Sequence changes in a nanobody directed at a Pseudomonadota integrase

The target is an integrase from Pseudomonadota, possibly a single domain of it, with the sequence: MTSLVSLRGEDDTLWAVIATAGRKSRVANVYRSRADALQDSAWRAQQVSAYEDWLRRSRQPVPHYSVAPIRRADLPKKWSPLPALGFLRGQFI

The site combines a positively charged loop and strand with a neighbouring hydrophobic patch. The binder is a 125-residue nanobody (VHH), which starts as: QVQLVESGGGSVQAGGSLRLSCVASGDTDSIEGYGWFRQAPGKEREGVAALIRVFSTTYYADSVKGRFTVSLDNAKNTVYLQMNSLKPEDTALYYCAADDSIPVERLRPDLYDYWGQGTQVTVSA

Predicted structure:
């Protein structure tokens, strides 16, 4: 019998989508796989590109996205994801 | 909102050590960035050390690297600055700062929304 005990709850790696707008960043969402995080990052970038000219004319920063590994334990307890279509819902990233 | 209260300042001779504490209260679960800043009389406020919670990373000004250490006790919502090998040029009012997001430039004071009132550190020759 294999006796390996998993500590997944404490040592689990998540893949964070990082939204950077202006000079500040936030965790926009997290995924168990890097591929899913990259897909979400690319989708968010496409959404932003539709509004880039408007954002610049409104003197608002254009968000950029990246992916980074984090530990589940380092994610704040009350963290919640940013909307994928934030502008269309009255709040962008 | 978030309130920050610094303590641990005082007078020490050059070569000595001090540990500053910053207790965060209020809406602390949303904080991602903590920073220590200092201001000597007649000078601009400058960044000393920063800690980014979600990445568990630290950053230091070149002038304090190797001598100062920033750390966070999540259970106590307390940020520490351990200051070793203190020099007279470290004399300043030290401020704790915090932000709900990750400052892209970790040591820029204008990127932090919450501030303490400061604690004085005086290093005599």
């Amino acid at each position: 019998m294999t006796s390996l005990v998993s500590l997944r709850g404490e040592d689990d790696t998540l893949w964070a989508v990082i939204a950077t707008a202006g000079r500040k960043s936030r965790v926009a969402n997290v995924y168990r796989s890097r591929a899913d995080a990259l897909q979400d990052s690319a989708w968010r970038a496409q959404q932003v590109s539709a509004y880039e000219d408007w954002l610049r004319r409104s003197r608002q920063p254009v968000p950029h996205y990246s992916v980074a590994p984090i530990r589940r334990a380092d994610l704040p307890k009350k963290w919640s994801p940013l909307p994928a279509l934030g502008f269309l819902r009255g709040q962008f990233i | 909102q978030v309130q920050l209260v610094e303590s641990g300042g005082g007078s020490v001779q050059a070569g000595g050590s001090l540990r500053l504490s910053c207790v965060a209260s209020g809406d602390t679960d949303s904080i991602e960035g903590y920073g220590w800043f200092r201001q000597a009389p007649g000078k601009e406020r400058e960044g000393v050390a920063a800690l980014i919670r979600v990445f568990s990373t630290t950053y230091y000004a070149d002038s304090v690297k190797g001598r100062f250490t920033v750390s966070l006790d999540n259970a106590k919502n307390t940020v520490y600055l351990q200051m070793n090998s203190l020099k007279p040029e470290d004399t300043a009012l030290y401020y704790c700062a915090a932000d709900d997001s990750i400052p892209v430039e970790r040591l820029r004071p204008d990127l932090y929304d919450y501030w303490g009132q400061g604690t004085q550190v005086t290093v005599s020759a």

Numbering is sequential along each chain and follows no antibody scheme. Of the nanobody's binding loops, CDR3 runs along target Arg23, Lys24, Ser25 and Arg26. CDR2 meets target Ile18, Val27, Ile70, Asp74 and Leu75, while CDR1 lies against target Pro76 and Lys78.

Every structure and binding outcome here comes from computation, not experiment. Each step changes binder residues in the parent sequence, the best design up to that point, and is compared with it.

Step 1. Serine in place of Glu32 (CDR1), isoleucine in place of Arg53 (CDR2) and glutamate in place of Arg108 (CDR3) give a predicted gain and enter the parent sequence. Arg108 sits near the like charge of target Arg23, so removing that repulsion plausibly helps, although Glu108 makes little contact. Ser32 gives up most of the packing on target Pro76, and position 53 only grazes target Asp74 before and after. No single change can be credited.

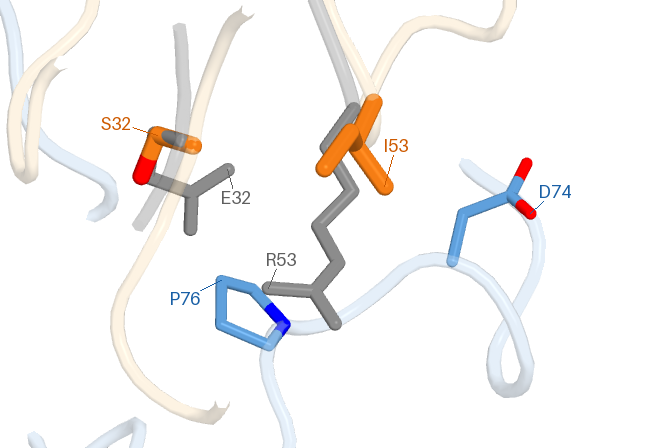
Serine in place of Glu32 and isoleucine in place of Arg53 near target Asp74 and Pro76, with old side chains gray, new ones orange and target residues blue. Each close-up shows one of several predicted models, with close polar atoms joined by dashes; the text goes by what most predictions agree on, which may be fewer bonds.

Step 2. Glycine in place of Ser30 (CDR1) is predicted to be harmless but offers no advantage, so serine stays. Both residues merely brush target Lys78, suggesting that this side chain contributes little.

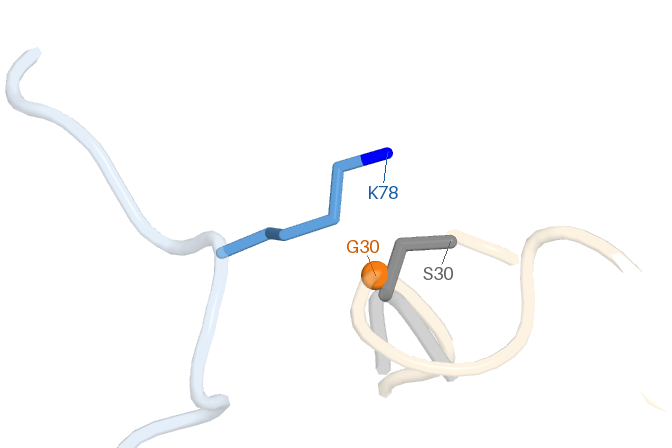
Glycine in place of Ser30, beside target Lys78.

Step 3. Lysine in place of Ser56 (CDR2), with asparagine in place of Ile102 and threonine in place of Glu105 (both CDR3), brings a large predicted loss. In the parent sequence, Ser56 hydrogen-bonds to target Asp74, Ile102 packs against target Ser25 and pairs with its backbone, and Glu105 forms a salt bridge with target Arg23. The variant cannot be placed reliably on the target and is discarded.

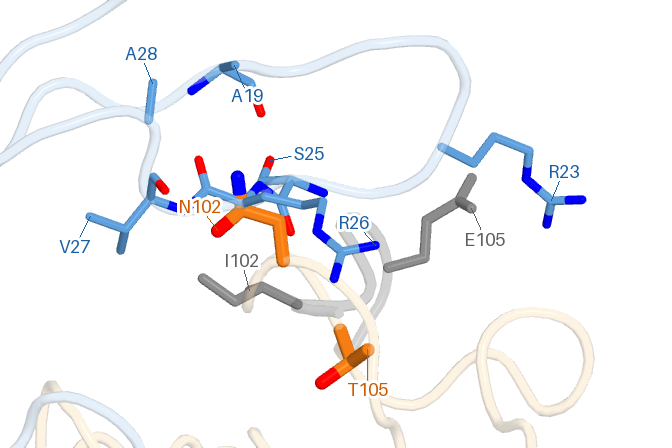
Asparagine in place of Ile102 and threonine in place of Glu105, overlaid on the parent's pose near target Arg23 and Ser25.

Step 4. Phenylalanine in place of Asp29 (CDR1), tyrosine in place of Ile102 and glutamate in place of Asp110 (CDR3) are predicted to be very harmful. The parent sequence keeps Asp29, whose backbone hydrogen-bonds to target Lys77 and Lys78, Ile102 on target Ser25, and Asp110, salt-bridged to target Arg23. The larger side chains may fit poorly, but no dependable model of the complex emerges to show this.

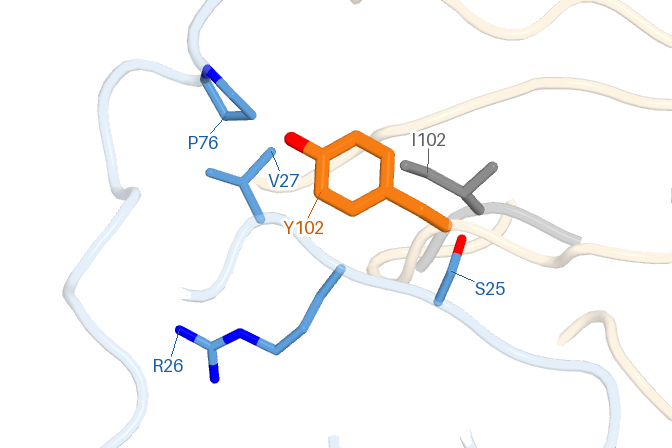
Tyrosine in place of Ile102, with target Ser25, Arg26, Val27 and Pro76.

Step 5. Glycine in place of Ile102 produces a large predicted loss by itself and is rejected. Its position on the target is uncertain. Glycine could in principle keep the backbone hydrogen bond to target Ser25, so the branched isoleucine side chain probably matters, both for packing and for holding the backbone extended.

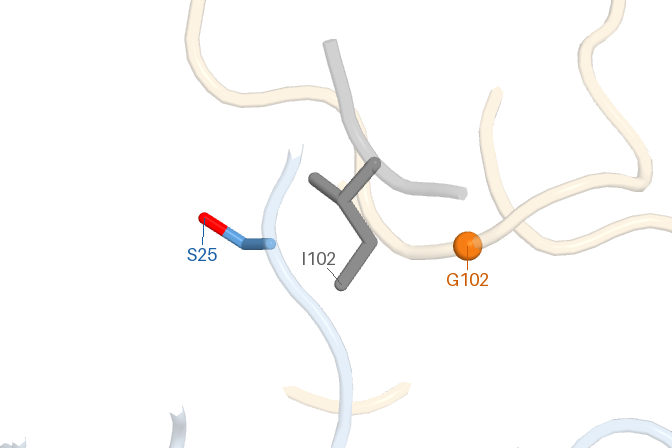
Glycine in place of Ile102, beside target Ser25.

Step 6. With glutamate in place of Leu111 (CDR3), the predicted loss is large, and leucine stays. Leu111 rests against target Arg23 and makes a backbone hydrogen bond to target Lys24, whereas the variant has no clear binding mode. Despite the nearby positive charges, this position seems to need a nonpolar partner for the hydrocarbon stems of those side chains.

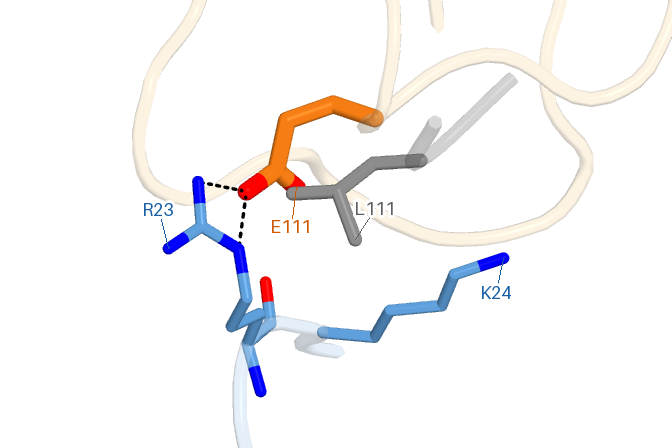
Glutamate in place of Leu111, with target Arg23 and Lys24.

Step 7. Leucine in place of Ser101 (CDR3) is predicted to be helpful and joins the parent sequence. Serine packs against target Lys24 and Arg26 and hydrogen-bonds to the latter. Leucine loses that bond but keeps the packing and also reaches target Ile93. The added hydrophobic contact appears to outweigh the polar one it replaces.

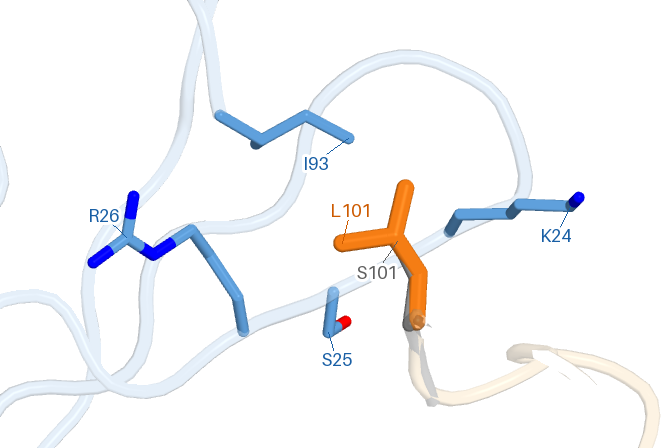
Leucine in place of Ser101, with target Lys24, Ser25, Arg26 and Ile93.

Step 8. Tryptophan in place of Phe55 (CDR2), glutamine in place of Asp99 (CDR3) and glycine in place of Leu111 cause a large predicted loss and are dropped. Beforehand, Phe55 lies on target Ile18 and Ile70, Asp99 forms a salt bridge with target Lys24, and Leu111 packs against target Arg23 and Lys24. The new contacts are too uncertain to describe.

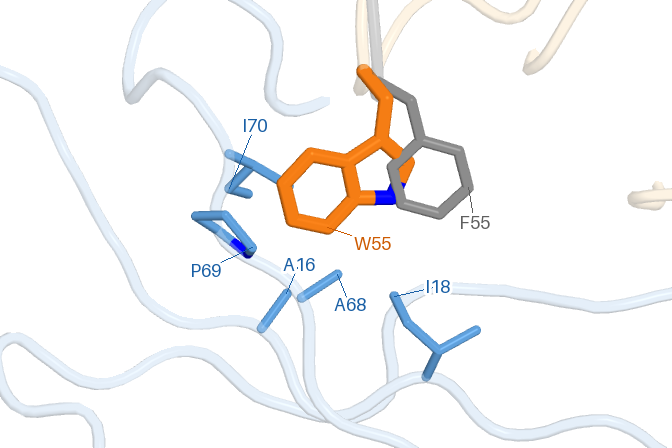
Tryptophan in place of Phe55, overlaid on the parent's pose near target Ile18 and Ile70.

Step 9. Leucine in place of Asp99 is predicted to be harmful and is not kept. The salt bridge to target Lys24 disappears, and leucine finds no consistent contact in return. The negative charge is probably what makes this position useful.

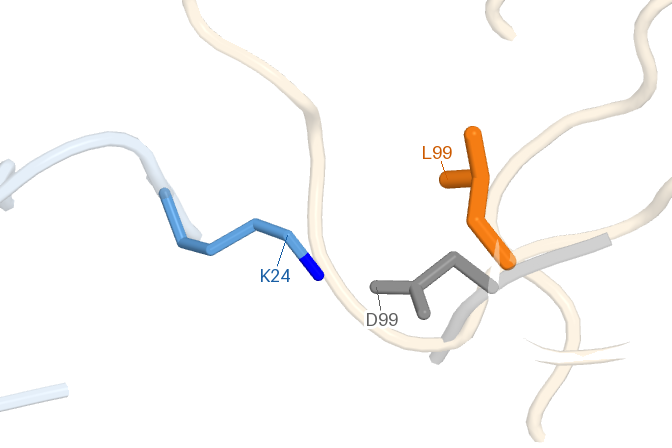
Leucine in place of Asp99, near target Lys24.

Step 10. Phenylalanine in place of Asp110 yields a predicted loss, so aspartate remains. The ring packs against target Arg23, where aspartate forms a salt bridge. Aromatic rings can pair well with arginine, but here that apparently falls short of charge pairing.

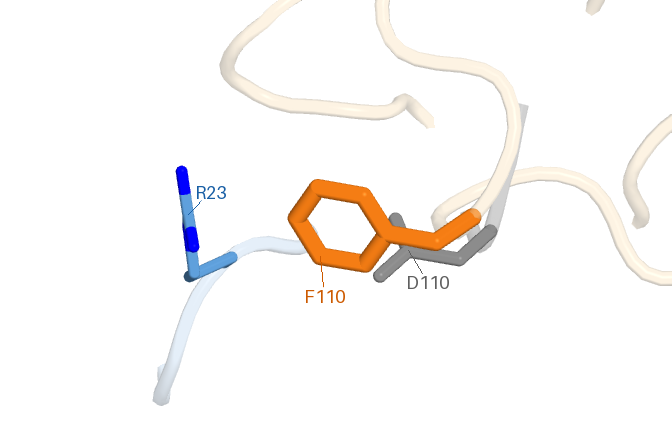
Phenylalanine in place of Asp110, beside target Arg23.

Step 11. For leucine in place of Phe55, serine in place of Asp99 and glutamine in place of Leu111, the result is a large predicted loss, and none is retained. The changes shrink the side chain on target Ile18 and Ile70, remove a charge partner of target Lys24 and put a polar group where leucine packs. The complex is poorly defined, and the effects cannot be separated.

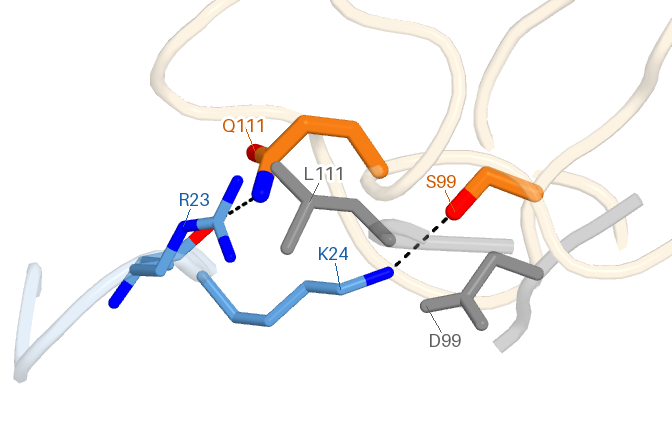
Glutamine in place of Leu111 and serine in place of Asp99, with target Arg23 and Lys24.

Step 12. Asparagine in place of both Ser30 and Asp110, with tryptophan in place of Leu111, is predicted to be very harmful and is set aside. No trustworthy arrangement is found. Since Ser30 hardly meets target Lys78, likelier causes are the lost charge opposite target Arg23 and the extra bulk at position 111.

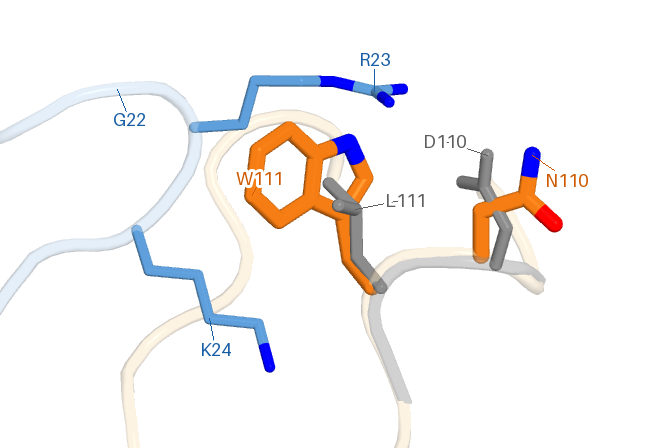
Tryptophan in place of Leu111 and asparagine in place of Asp110, overlaid on the parent's pose near target Gly22, Arg23 and Lys24.

Step 13. Methionine in place of Asp29, tryptophan in place of Leu101 and glutamine in place of Glu108 lead to a large predicted loss, leaving the parent sequence unchanged. Met29 touches target Lys78 but lacks aspartate's backbone bond to it and its packing on target Lys77. Trp101 keeps target Lys24 and Arg26 but misses Ile93. Position 108 loses its charge and remains marginal to target Arg23. Any of these may contribute.

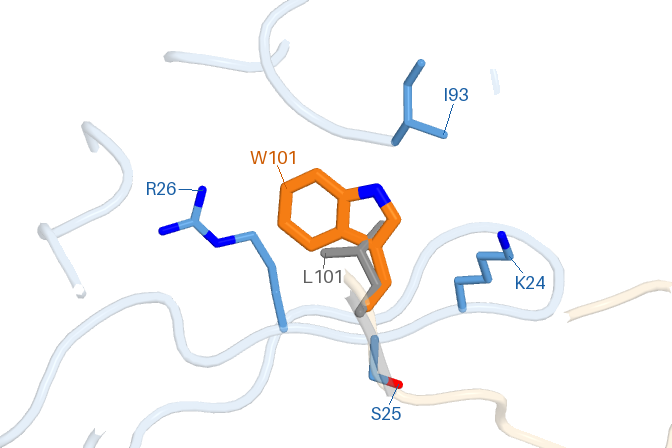
Tryptophan in place of Leu101, with target Lys24, Ser25, Arg26 and Ile93.

Step 14. Glycine in place of Leu111, made alone, gives a large predicted loss and is rejected. Leucine's packing on target Arg23 and Lys24 and its backbone hydrogen bond give way to a faint contact with Lys24. Binder Glu105 also loses its salt bridge to Arg23, suggesting that Leu111 helps organize the surrounding interface.

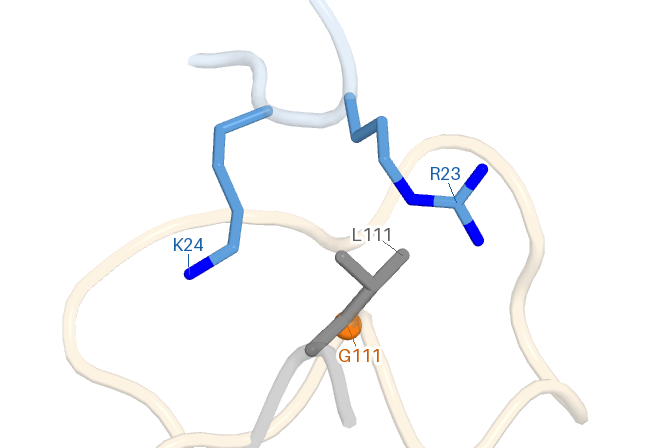
Glycine in place of Leu111, with target Arg23 and Lys24.

Step 15. Threonine in place of Asp29, glycine in place of Pro103 (CDR3) and asparagine in place of Leu111 are predicted to be very harmful and are not adopted. Asp29 contacts target Lys77 and Lys78, and Pro103 only skims target Arg23, but their replacements cannot be located with confidence. Losing the Leu111 packing could suffice, though a more flexible loop may add to the cost.

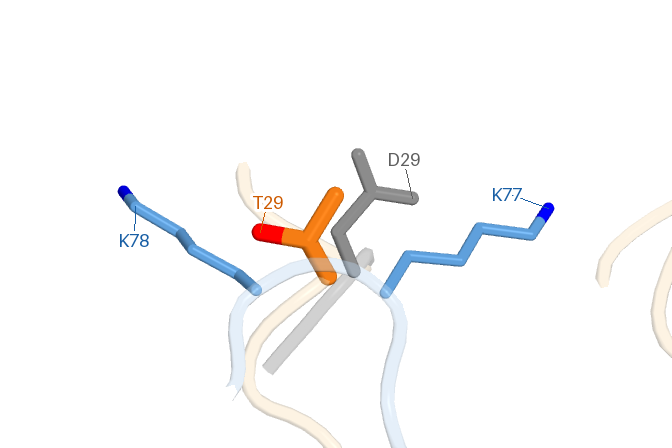
Threonine in place of Asp29, overlaid on the parent's pose near target Lys77 and Lys78.

Step 16. Leucine in place of Phe55 leaves predicted binding about level, and phenylalanine is kept. Packing on target Ile18 and Ile70 becomes slight, so that contact seems dispensable. This points to positions 99 and 111 as the likelier sources of the loss in step 11.

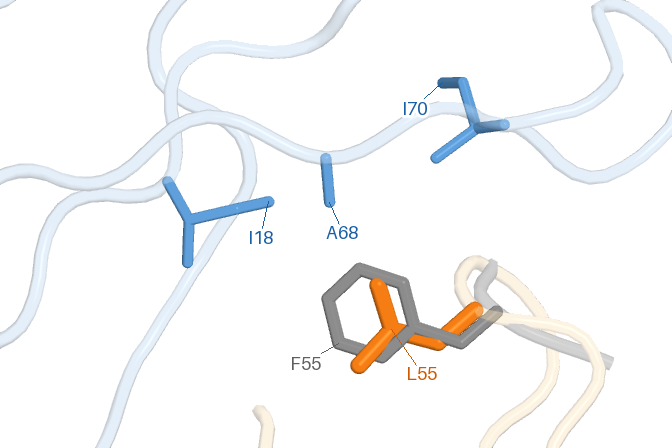
Leucine in place of Phe55, with target Ile18, Ala68 and Ile70.

Step 17. Threonine in place of Asp113 (CDR3) is predicted to be harmless, without displacing the parent sequence. A salt bridge to target Lys24 dwindles to a glancing contact. Binder Asp99 pairs with the same lysine, and the contacts do not explain why its replacement costs more.

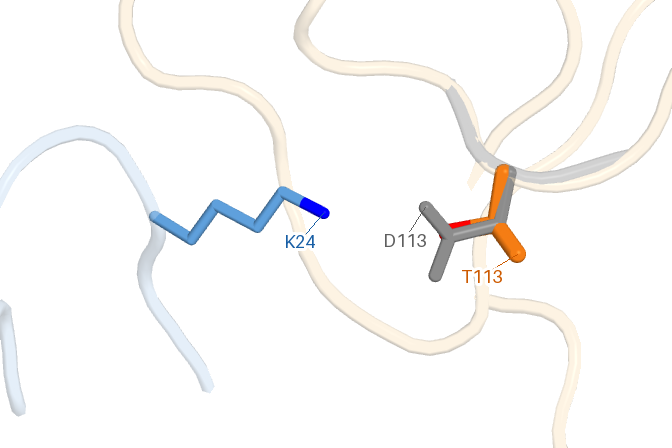
Threonine in place of Asp113, near target Lys24.

Step 18. Leucine in place of Ile102 results in a predicted loss, and isoleucine stays. Leucine preserves the backbone bond and packing with target Ser25 and even adds target Arg26, so the contacts do not account for the outcome. Isoleucine branches closer to the backbone and may better support a strand-like shape, which would also fit the glycine, asparagine and tyrosine variants.

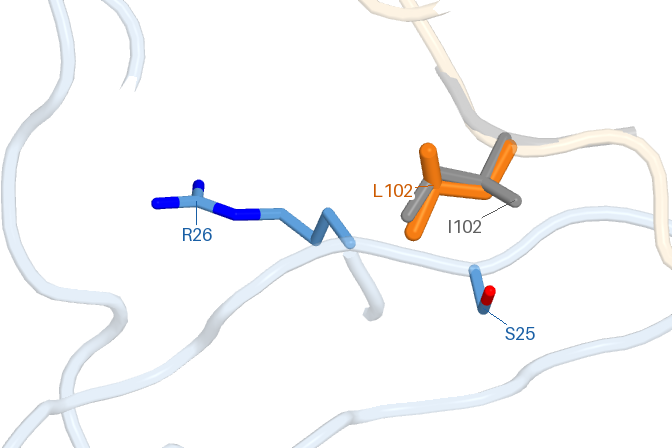
Leucine in place of Ile102, with target Ser25 and Arg26.

The best design is that of step 7, carrying Ser32, Ile53, Leu101 and Glu108. It shows a large predicted gain over the start and has a confidently modelled interface. Its sequence is: QVQLVESGGGSVQAGGSLRLSCVASGDTDSISGYGWFRQAPGKEREGVAALIIVFSTTYYADSVKGRFTVSLDNAKNTVYLQMNSLKPEDTALYYCAADDLIPVERLEPDLYDYWGQGTQVTVSA

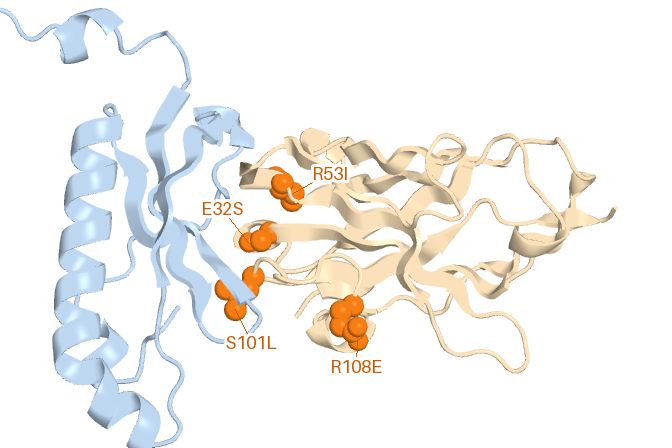
The final complex, with the target pale blue, the binder pale orange and side chains that differ from the start as orange spheres.

The predictions favor a binder whose CDR3 follows target Arg23 to Arg26, with backbone hydrogen bonds from Ile102 and Val104. They prefer isoleucine at 102, leucine at 111 against target Arg23 and Lys24, and leucine at 101 reaching target Ile93. Around these, they favor aspartate at 99 for target Lys24 and at 110 for target Arg23, which binder Glu105 also engages. Binder Asp29, Val54 and Ser56 supply further contacts that are not tested singly, while positions 30, 55 and 113 each tolerate a replacement. The predictions argue against replacing Ile102 or Leu111, against exchanging Asp99 or Asp110 for hydrophobic residues and, less certainly, against tryptophan at 101 or a positive charge at 108.